# Mutating an antibody Fv against a cyclophilin TM1367-like protein

The target is a cyclophilin TM1367-like domain-containing protein from Bacteroidota: MMINIRFPRYRVEAELYDTPTGHALYDSLPITRNVIRWGDEIYFEVPVTSILEPGAKAEVQAGDLAYWPNMPAFCIFFGPTPVSRGAQPVAASPVNVVGRLKVLDLQQLKGIHEGENVTLERVS

The starting Fv, with VH and VL each numbered sequentially: VH: EVQLQESGPSLVKPSQTLSLTCSVTGVSVTSEYLNWIRKFPGNKFEYMGYISESGYIDYNPSLKSRISFTRDTSKNQFYLKLNSVTTEDTATYYCAIGPELIWGAGTTVTVSS VL: DVVMTQSPVSLPVSLGDQASISCRSSQSLLHPLLGLFLHWFLQKPGQSPKLLIYKGSNRASGVPDRFSGSGSGTDFTFKISRVEAEDLGVYFCFQDFTRPITFGGGTKLEIK

The predicted pose of the binder on its target:
Amino acid sequence: MMINIRFPRYRVEAELYDTPTGHALYDSLPITRNVIRWGDEIYFEVPVTSILEPGAKAEVQAGDLAYWPNMPAFCIFFGPTPVSRGAQPVAASPVNVVGRLKVLDLQQLKGIHEGENVTLERVS
Amino acid sequence: EVQLQESGPSLVKPSQTLSLTCSVTGVSVTSEYLNWIRKFPGNKFEYMGYISESGYIDYNPSLKSRISFTRDTSKNQFYLKLNSVTTEDTATYYCAIGPELIWGAGTTVTVSS
Amino acid sequence: DVVMTQSPVSLPVSLGDQASISCRSSQSLLHPLLGLFLHWFLQKPGQSPKLLIYKGSNRASGVPDRFSGSGSGTDFTFKISRVEAEDLGVYFCFQDFTRPITFGGGTKLEIK
């Protein structure tokens, strides 16, 4: 399932995986929120109730899209978080990996600041 | 007991490269985050970046074109190089380790012709 | 970058007084699970910086209970209940919620 992630000065396509949480996210689009930054992670609240799925994990990869049930949040990981031990992104607690960015542009993603607008929307 | 000690030149000429060493005792440099921080005149601190336990390096973007970190696990040391220094790089330089930041004593570097 | 604004710049006190230092951040430092990413340290003249309070309110090992921290997502307070001569120096807040780590401008605690 293809989506756009749109910021004021940057837009990237992403894929949501064929999982229960991925479908729940896709069915709830569009979503517009303000970004929260936590290291090299962007996240924001989503109106999606889901549970952790088999294979939920805290250690993810740069470019991963995830659902974090605690807020609940949609998460975009693009580098280390404050709890990472190295280059690998690490979530604060286990997440459902629900998709990936089609292009990982670190320069653009690192330039997105706390409080900026973000829209998740279906490609079509 | 964990201790850190910075060493290097106290005076560097403009356009030269500043090289500093942090010597660590009481813990391995491979088991800790290895940080460099500097304090300018007027109590202004600037975080310069770190080497992670796995060897991943993240520099402060303001310095990324001029700075490099390395470490030597056999000597239990880690290093700072800062290229093309100006008088604005005059500061006390600290190394620090871990998430709770155990600081070294600091070494004052003056950049002057 | 997260701007850390610290006040006052200088805090003259008498020994035994209570001291209070303010720090403000340009964005929230509150993680919904992990708590506050705001910390306090002291640098005494001629000494290494020493961590006093981490995660907003937790005293570092060996720090006396006369030192305390409190705050919300953007407004933080550091207190000394009864100032002793050994407490004199410059106090700093800093955040590690996002990179780069940024520091307050410091508060010099000094005798009246």

All structures and binding effects described here are computed predictions, not measurements.

Trial 1. Judged against the starting design, the variant with VH L34W, E53V and P99K has a looser predicted hold on the target. VH Glu53, in CDR-H2, starts with a salt bridge to target Arg85, which uncharged valine cannot make. VH Leu34 in CDR-H1 and Pro99 in CDR-H3 have no steady target contact to lose. The lost bridge is a possible cause, but the variant has no reliable placement and the three effects cannot be separated. The starting design remains the working design.

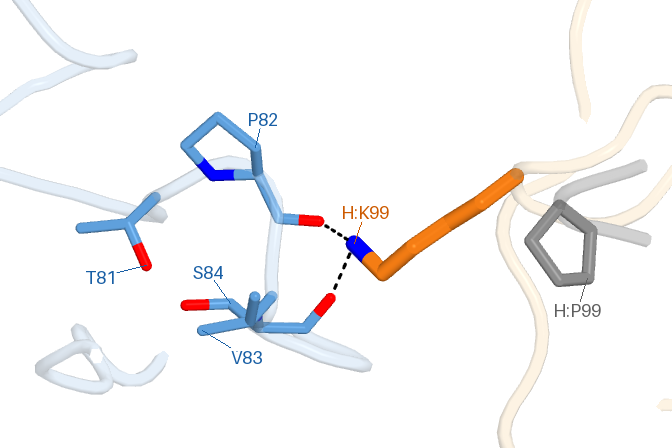
VH P99K beside target Thr81, Pro82, Val83 and Ser84, with the old side chain gray, the new one orange and target residues blue. Throughout, dashed lines are the polar contacts of just the one model drawn; the text goes by what most predictions agree on, which may be fewer bonds.

Trial 2. Consider VH Y56T with VL L34V and R99G, which together tend to worsen predicted binding. VH Tyr56 in CDR-H2 lies against target Pro80, Gly86 and Ala87, while VL Leu34 in CDR-L1 touches target Trp38 and Ala92. VL Arg99 in CDR-L3 only grazes target Pro80 to Pro82. Every replacement is smaller, so lost packing is a reasonable inference, although the new contacts are uncertain. None is kept.

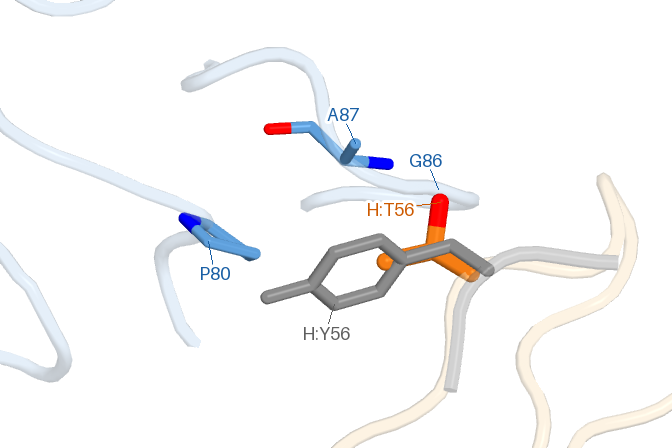
VH Y56T, laid onto the earlier design's pose, near target Pro80, Gly86 and Ala87.

Trial 3. With VH D58E alone, the modelled binder is likely tighter than the working design. Asp58, in CDR-H2, makes no steady contact. Glutamate carries the same charge one methylene farther out and forms a salt bridge with target Lys110. It also approaches the like-charged target Asp40, but the attraction apparently outweighs the repulsion. D58E joins the working design.

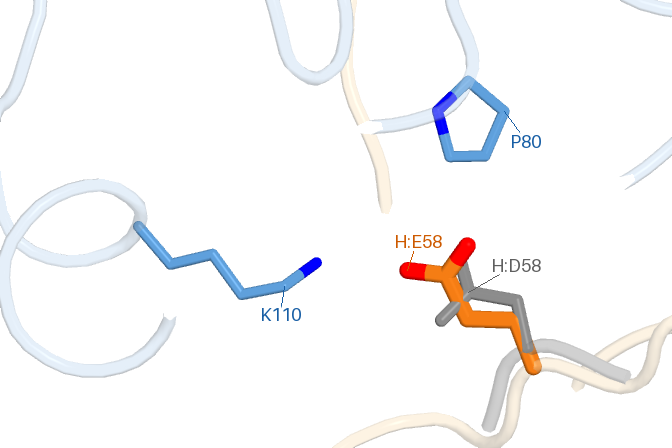
VH D58E with target Pro80 and Lys110.

Trial 4. The mutant with VL L33V and F97M looks like a large step backward in the prediction. VL Leu33 in CDR-L1 rests on target Trp68 and Ala92. VL Phe97 in CDR-L3 lies against target Arg37 and Trp38, and its backbone hydrogen-bonds to that of target Gly39. Valine has less reach than leucine, and methionine offers no flat ring to the tryptophan. Either could matter, but the variant settles into no clear position. Both mutations are dropped.

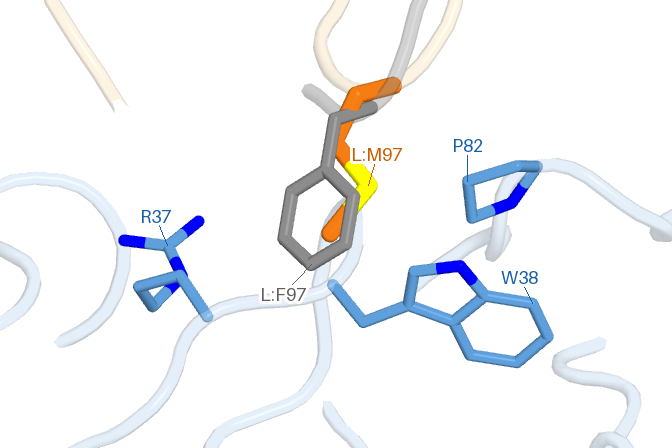
VL F97M with target Arg37, Trp38 and Pro82.

Trial 5. Next come VH V29I, Y33Q and E53K, a combination expected to impair binding. In CDR-H1, Val29 makes no steady contact, whereas Tyr33 leans on target Arg85 and hydrogen-bonds to the backbone of target Ser84 and Arg85. Glutamine removes that ring, and lysine at VH 53 puts a positive charge where an acid pairs with Arg85. Repulsion is plausible, though there is no dependable structure to show it. The working design is unchanged.

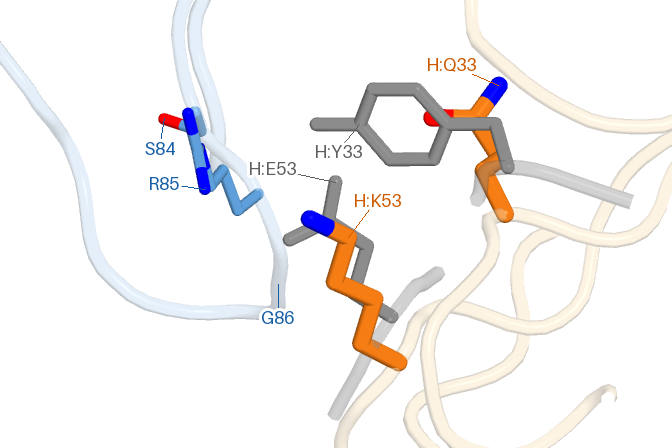
VH Y33Q and E53K with target Ser84, Arg85 and Gly86.

Trial 6. The mutations VL F97V and R99L severely compromise predicted affinity. Valine takes away the aromatic ring that meets target Arg37 and Trp38. In the working design, VL Arg99 now hydrogen-bonds to the backbone of target Pro80, which a leucine side chain cannot do. The variant cannot be placed with confidence, and either loss may contribute. Neither mutation is retained.

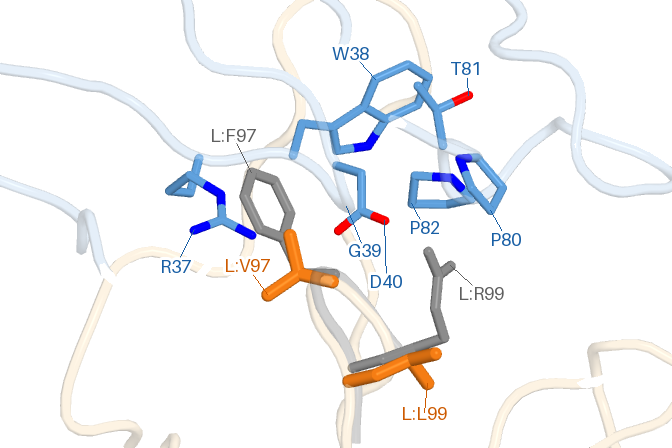
VL F97V and R99L, laid onto the earlier design's pose, near target Arg37, Trp38, Gly39 and Pro80.

Trial 7. Against the working design, VH Y33L with VL F37L and F97H gives a far looser predicted grip. VL Phe37 in CDR-L1 contacts target Trp38 and Pro82, so this variant alters two phenylalanines around the same tryptophan. Leucine is not aromatic, and histidine is smaller and more polar. VH Leu33 also lacks the hydroxyl that lets tyrosine bond to the target backbone. Weaker packing around Trp38 is a likely contributor, though the binding geometry is unresolved. All three are discarded.

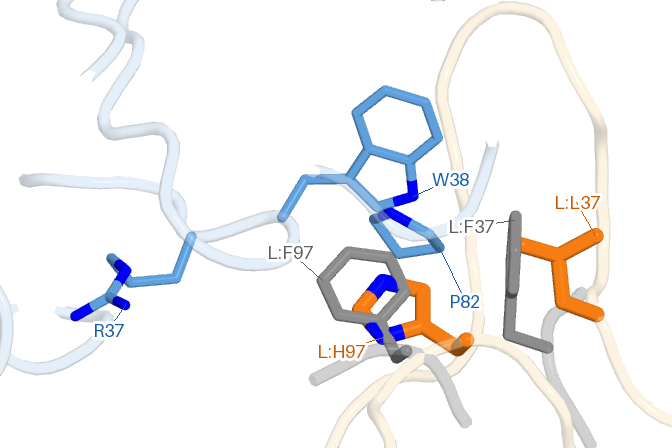
VL F97H and F37L with target Arg37, Trp38 and Pro82.

Trial 8. Take VL H31R, L34Y and R99L, which greatly worsen computed binding. VL His31 in CDR-L1 touches both target Trp38 and Trp68, and VL Leu34 fits against Trp38 and Ala92. Long, charged arginine and bulky tyrosine may not suit this compact patch, while Leu99 again gives up the bond to target Pro80. No trustworthy arrangement emerges to test these ideas, and the working design stands.

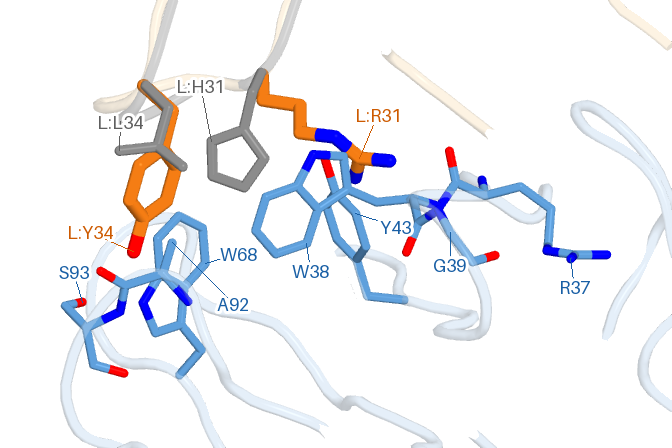
VL L34Y and H31R, laid onto the earlier design's pose, near target Trp38, Tyr43, Trp68 and Ala92.

Trial 9. With VH E53V, VH P99K and VL T98N, the prediction is a binder likely tighter than the working design. VH Val53 surrenders the salt bridge and only brushes target Arg85. However, VH Lys99 hydrogen-bonds to the backbone of target Pro82 and Ser84, where proline has nothing to donate. In CDR-L3, Thr98 only skims the target, but Asn98 bonds to the backbone of target Arg37 and Gly39 and rests against Arg37. Nearby, VL Phe97 loses its Arg37 contact and VL Arg99 gains packing against target Pro80. The new hydrogen bonds probably outweigh the losses, and all three mutations are carried forward. Both VH mutations also appear in trial 1, so their fate there does not condemn them individually.

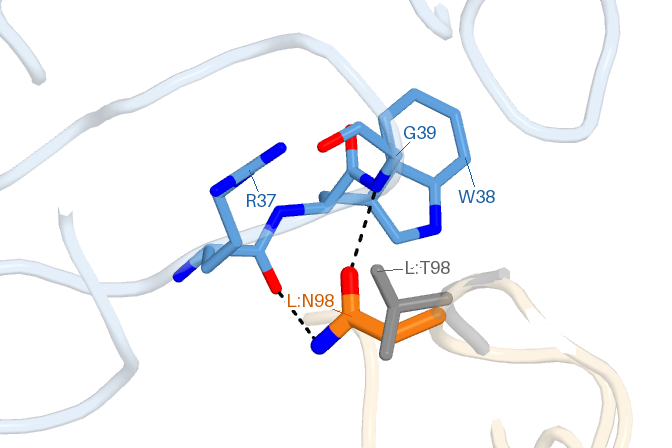
VL T98N with target Arg37, Trp38 and Gly39.

Trial 10. The mutant carrying VH Y33D and L34W looks like an improvement in the model. Asp33 gives up the tyrosine's packing and backbone hydrogen bonds, keeping only a glancing contact with target Arg85. VH Trp34, like the leucine before it, has no steady target contact, and VL Arg99 loses its packing against target Pro80. The contacts do not explain the gain. An acid near Arg85 or a reshaped CDR-H1 might help, but both are conjecture. The pair enters the working design.

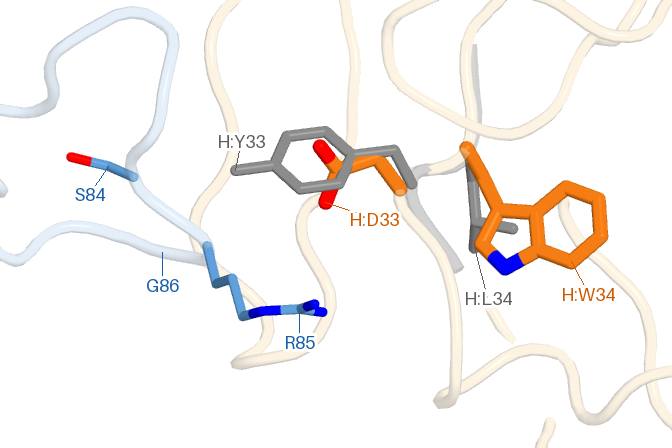
VH Y33D and L34W with target Ser84, Arg85 and Gly86.

Trial 11. Now we turn to VH Y56R with VL R99G, predicted to impair binding badly. VH Arg56 still touches target Pro80 and Ala87 and gains a salt bridge to target Asp40, but it loses target Gly86 and sits near the positive target Lys110. VL Gly99 loses the bond to Pro80, and VH Ser52 loses one to the backbone of target Arg85. Elsewhere, VH Glu58 regains its bridge to Lys110, which has lapsed in the working design, and VL Asn98 bonds to the backbone of target Trp38. New salt bridges apparently do not repay the disruption along the target loop. Both mutations are rejected.

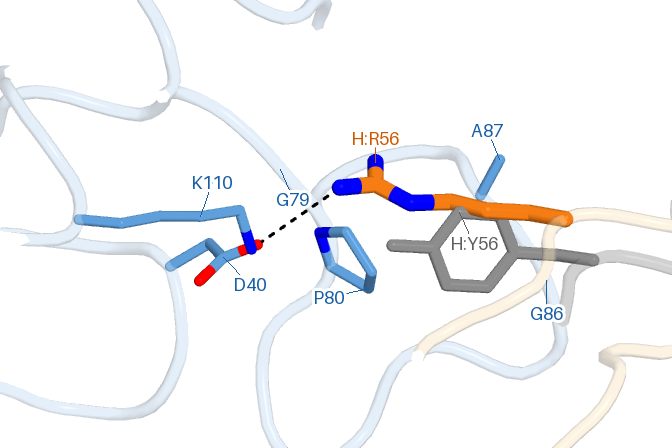
VH Y56R with target Asp40, Pro80, Gly86, Ala87 and Lys110.

Trial 12. Together, VH V53D, VH K99P and VL N98T compromise expected affinity. VH Asp53 restores a salt bridge to target Arg85. Yet VH Pro99 loses the lysine's contacts with target Pro82, Val83 and Ser84, and VL Thr98 trades the asparagine's backbone bonds for a faint touch on target Gly39. This nearly reverses trial 9 and supports the inference that Lys99 and Asn98, as a pair, are worth more than an acid at VH 53. The working design keeps its residues.

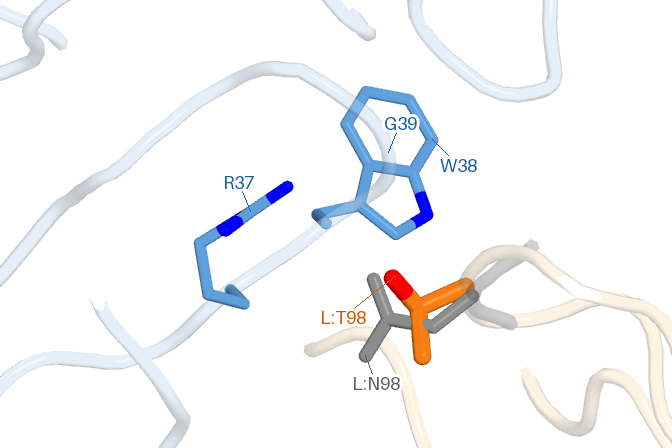
VL N98T with target Arg37, Trp38 and Gly39.

Trial 13. Compared with the working design, the variant with VH Y50I, VL N98D and VL R99F has a much weaker predicted hold. VH Tyr50 in CDR-H2 only grazes target Pro80, so isoleucine forfeits little direct contact. VL Asp98 resembles asparagine in shape but cannot donate hydrogen bonds, and those to target Arg37 and Gly39 disappear. VL Phe99 likewise loses the bond to Pro80. Gains by VH Val53 at target Arg85, VH Glu58 at target Lys110 and VL Phe97 at Arg37 do not compensate. The missing donors are the likeliest explanation, and nothing is carried forward.

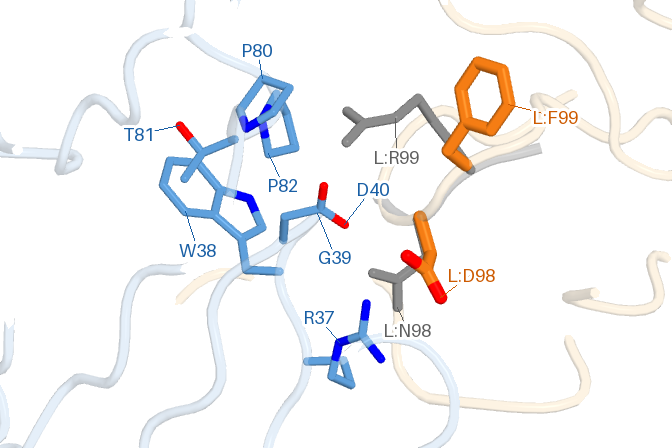
VL N98D and R99F with target Arg37, Trp38, Gly39 and Pro80.

Trial 14. Consider VH E32D and Y50E with VL Q27M, which tend to improve predicted binding. In CDR-H1, Glu32 has no steady contact, but the shorter Asp32 forms a salt bridge with target Arg85. VH Glu50 makes no lasting contact, and VL Met27 in CDR-L1 rests against target Glu114 just as glutamine does. VH Glu58 also no longer sits close to target Asp40. The new bridge and the eased repulsion may both help, though no mutation is isolated. All three are kept.

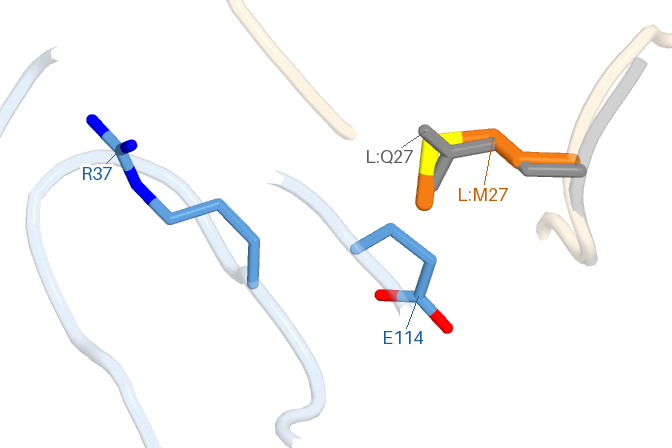
VL Q27M with target Arg37 and Glu114.

The best design overall carries VH E32D, Y33D, L34W, Y50E, E53V, D58E and P99K, with VL Q27M and T98N. It is predicted to bind far better than the start, with a confidently modelled interface.

Its sequence is: VH: EVQLQESGPSLVKPSQTLSLTCSVTGVSVTSDDWNWIRKFPGNKFEYMGEISVSGYIEYNPSLKSRISFTRDTSKNQFYLKLNSVTTEDTATYYCAIGKELIWGAGTTVTVSS VL: DVVMTQSPVSLPVSLGDQASISCRSSMSLLHPLLGLFLHWFLQKPGQSPKLLIYKGSNRASGVPDRFSGSGSGTDFTFKISRVEAEDLGVYFCFQDFNRPITFGGGTKLEIK

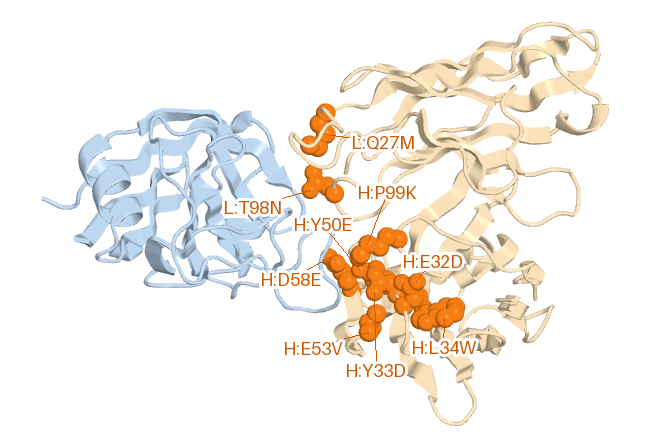
The whole final complex, with the target pale blue, the binder pale orange and side chains that differ from the start as orange spheres.

For this target, the predictions favor compact hydrophobic and aromatic packing around its strand residues Trp38 and Trp68. VL His31, Pro32, Leu33, Leu34, Phe37 and Phe97 provide it. They also favor side chains that donate hydrogen bonds to exposed target backbone: VL Asn98 at Arg37 and Gly39, and VH Lys99 at Pro82 and Ser84.

Along the target loop from Pro80 to Ala87, the favored arrangement has the ring of VH Tyr56 against Pro80, Gly86 and Ala87. Target Arg85 is held by an acid at VH 32 and by hydrogen bonds from VH Ser31, Ser52 and Ser54. Glutamate is preferred to aspartate at VH 58, although its bridge to target Lys110 does not persist in the final model.

The predictions argue against disturbing the VL cluster around the two tryptophans, replacing VH Tyr56 or VL Arg99, and trading backbone hydrogen bonds for a salt bridge. Because these changes come in combinations, the evidence against each pattern is stronger than that against any single mutation.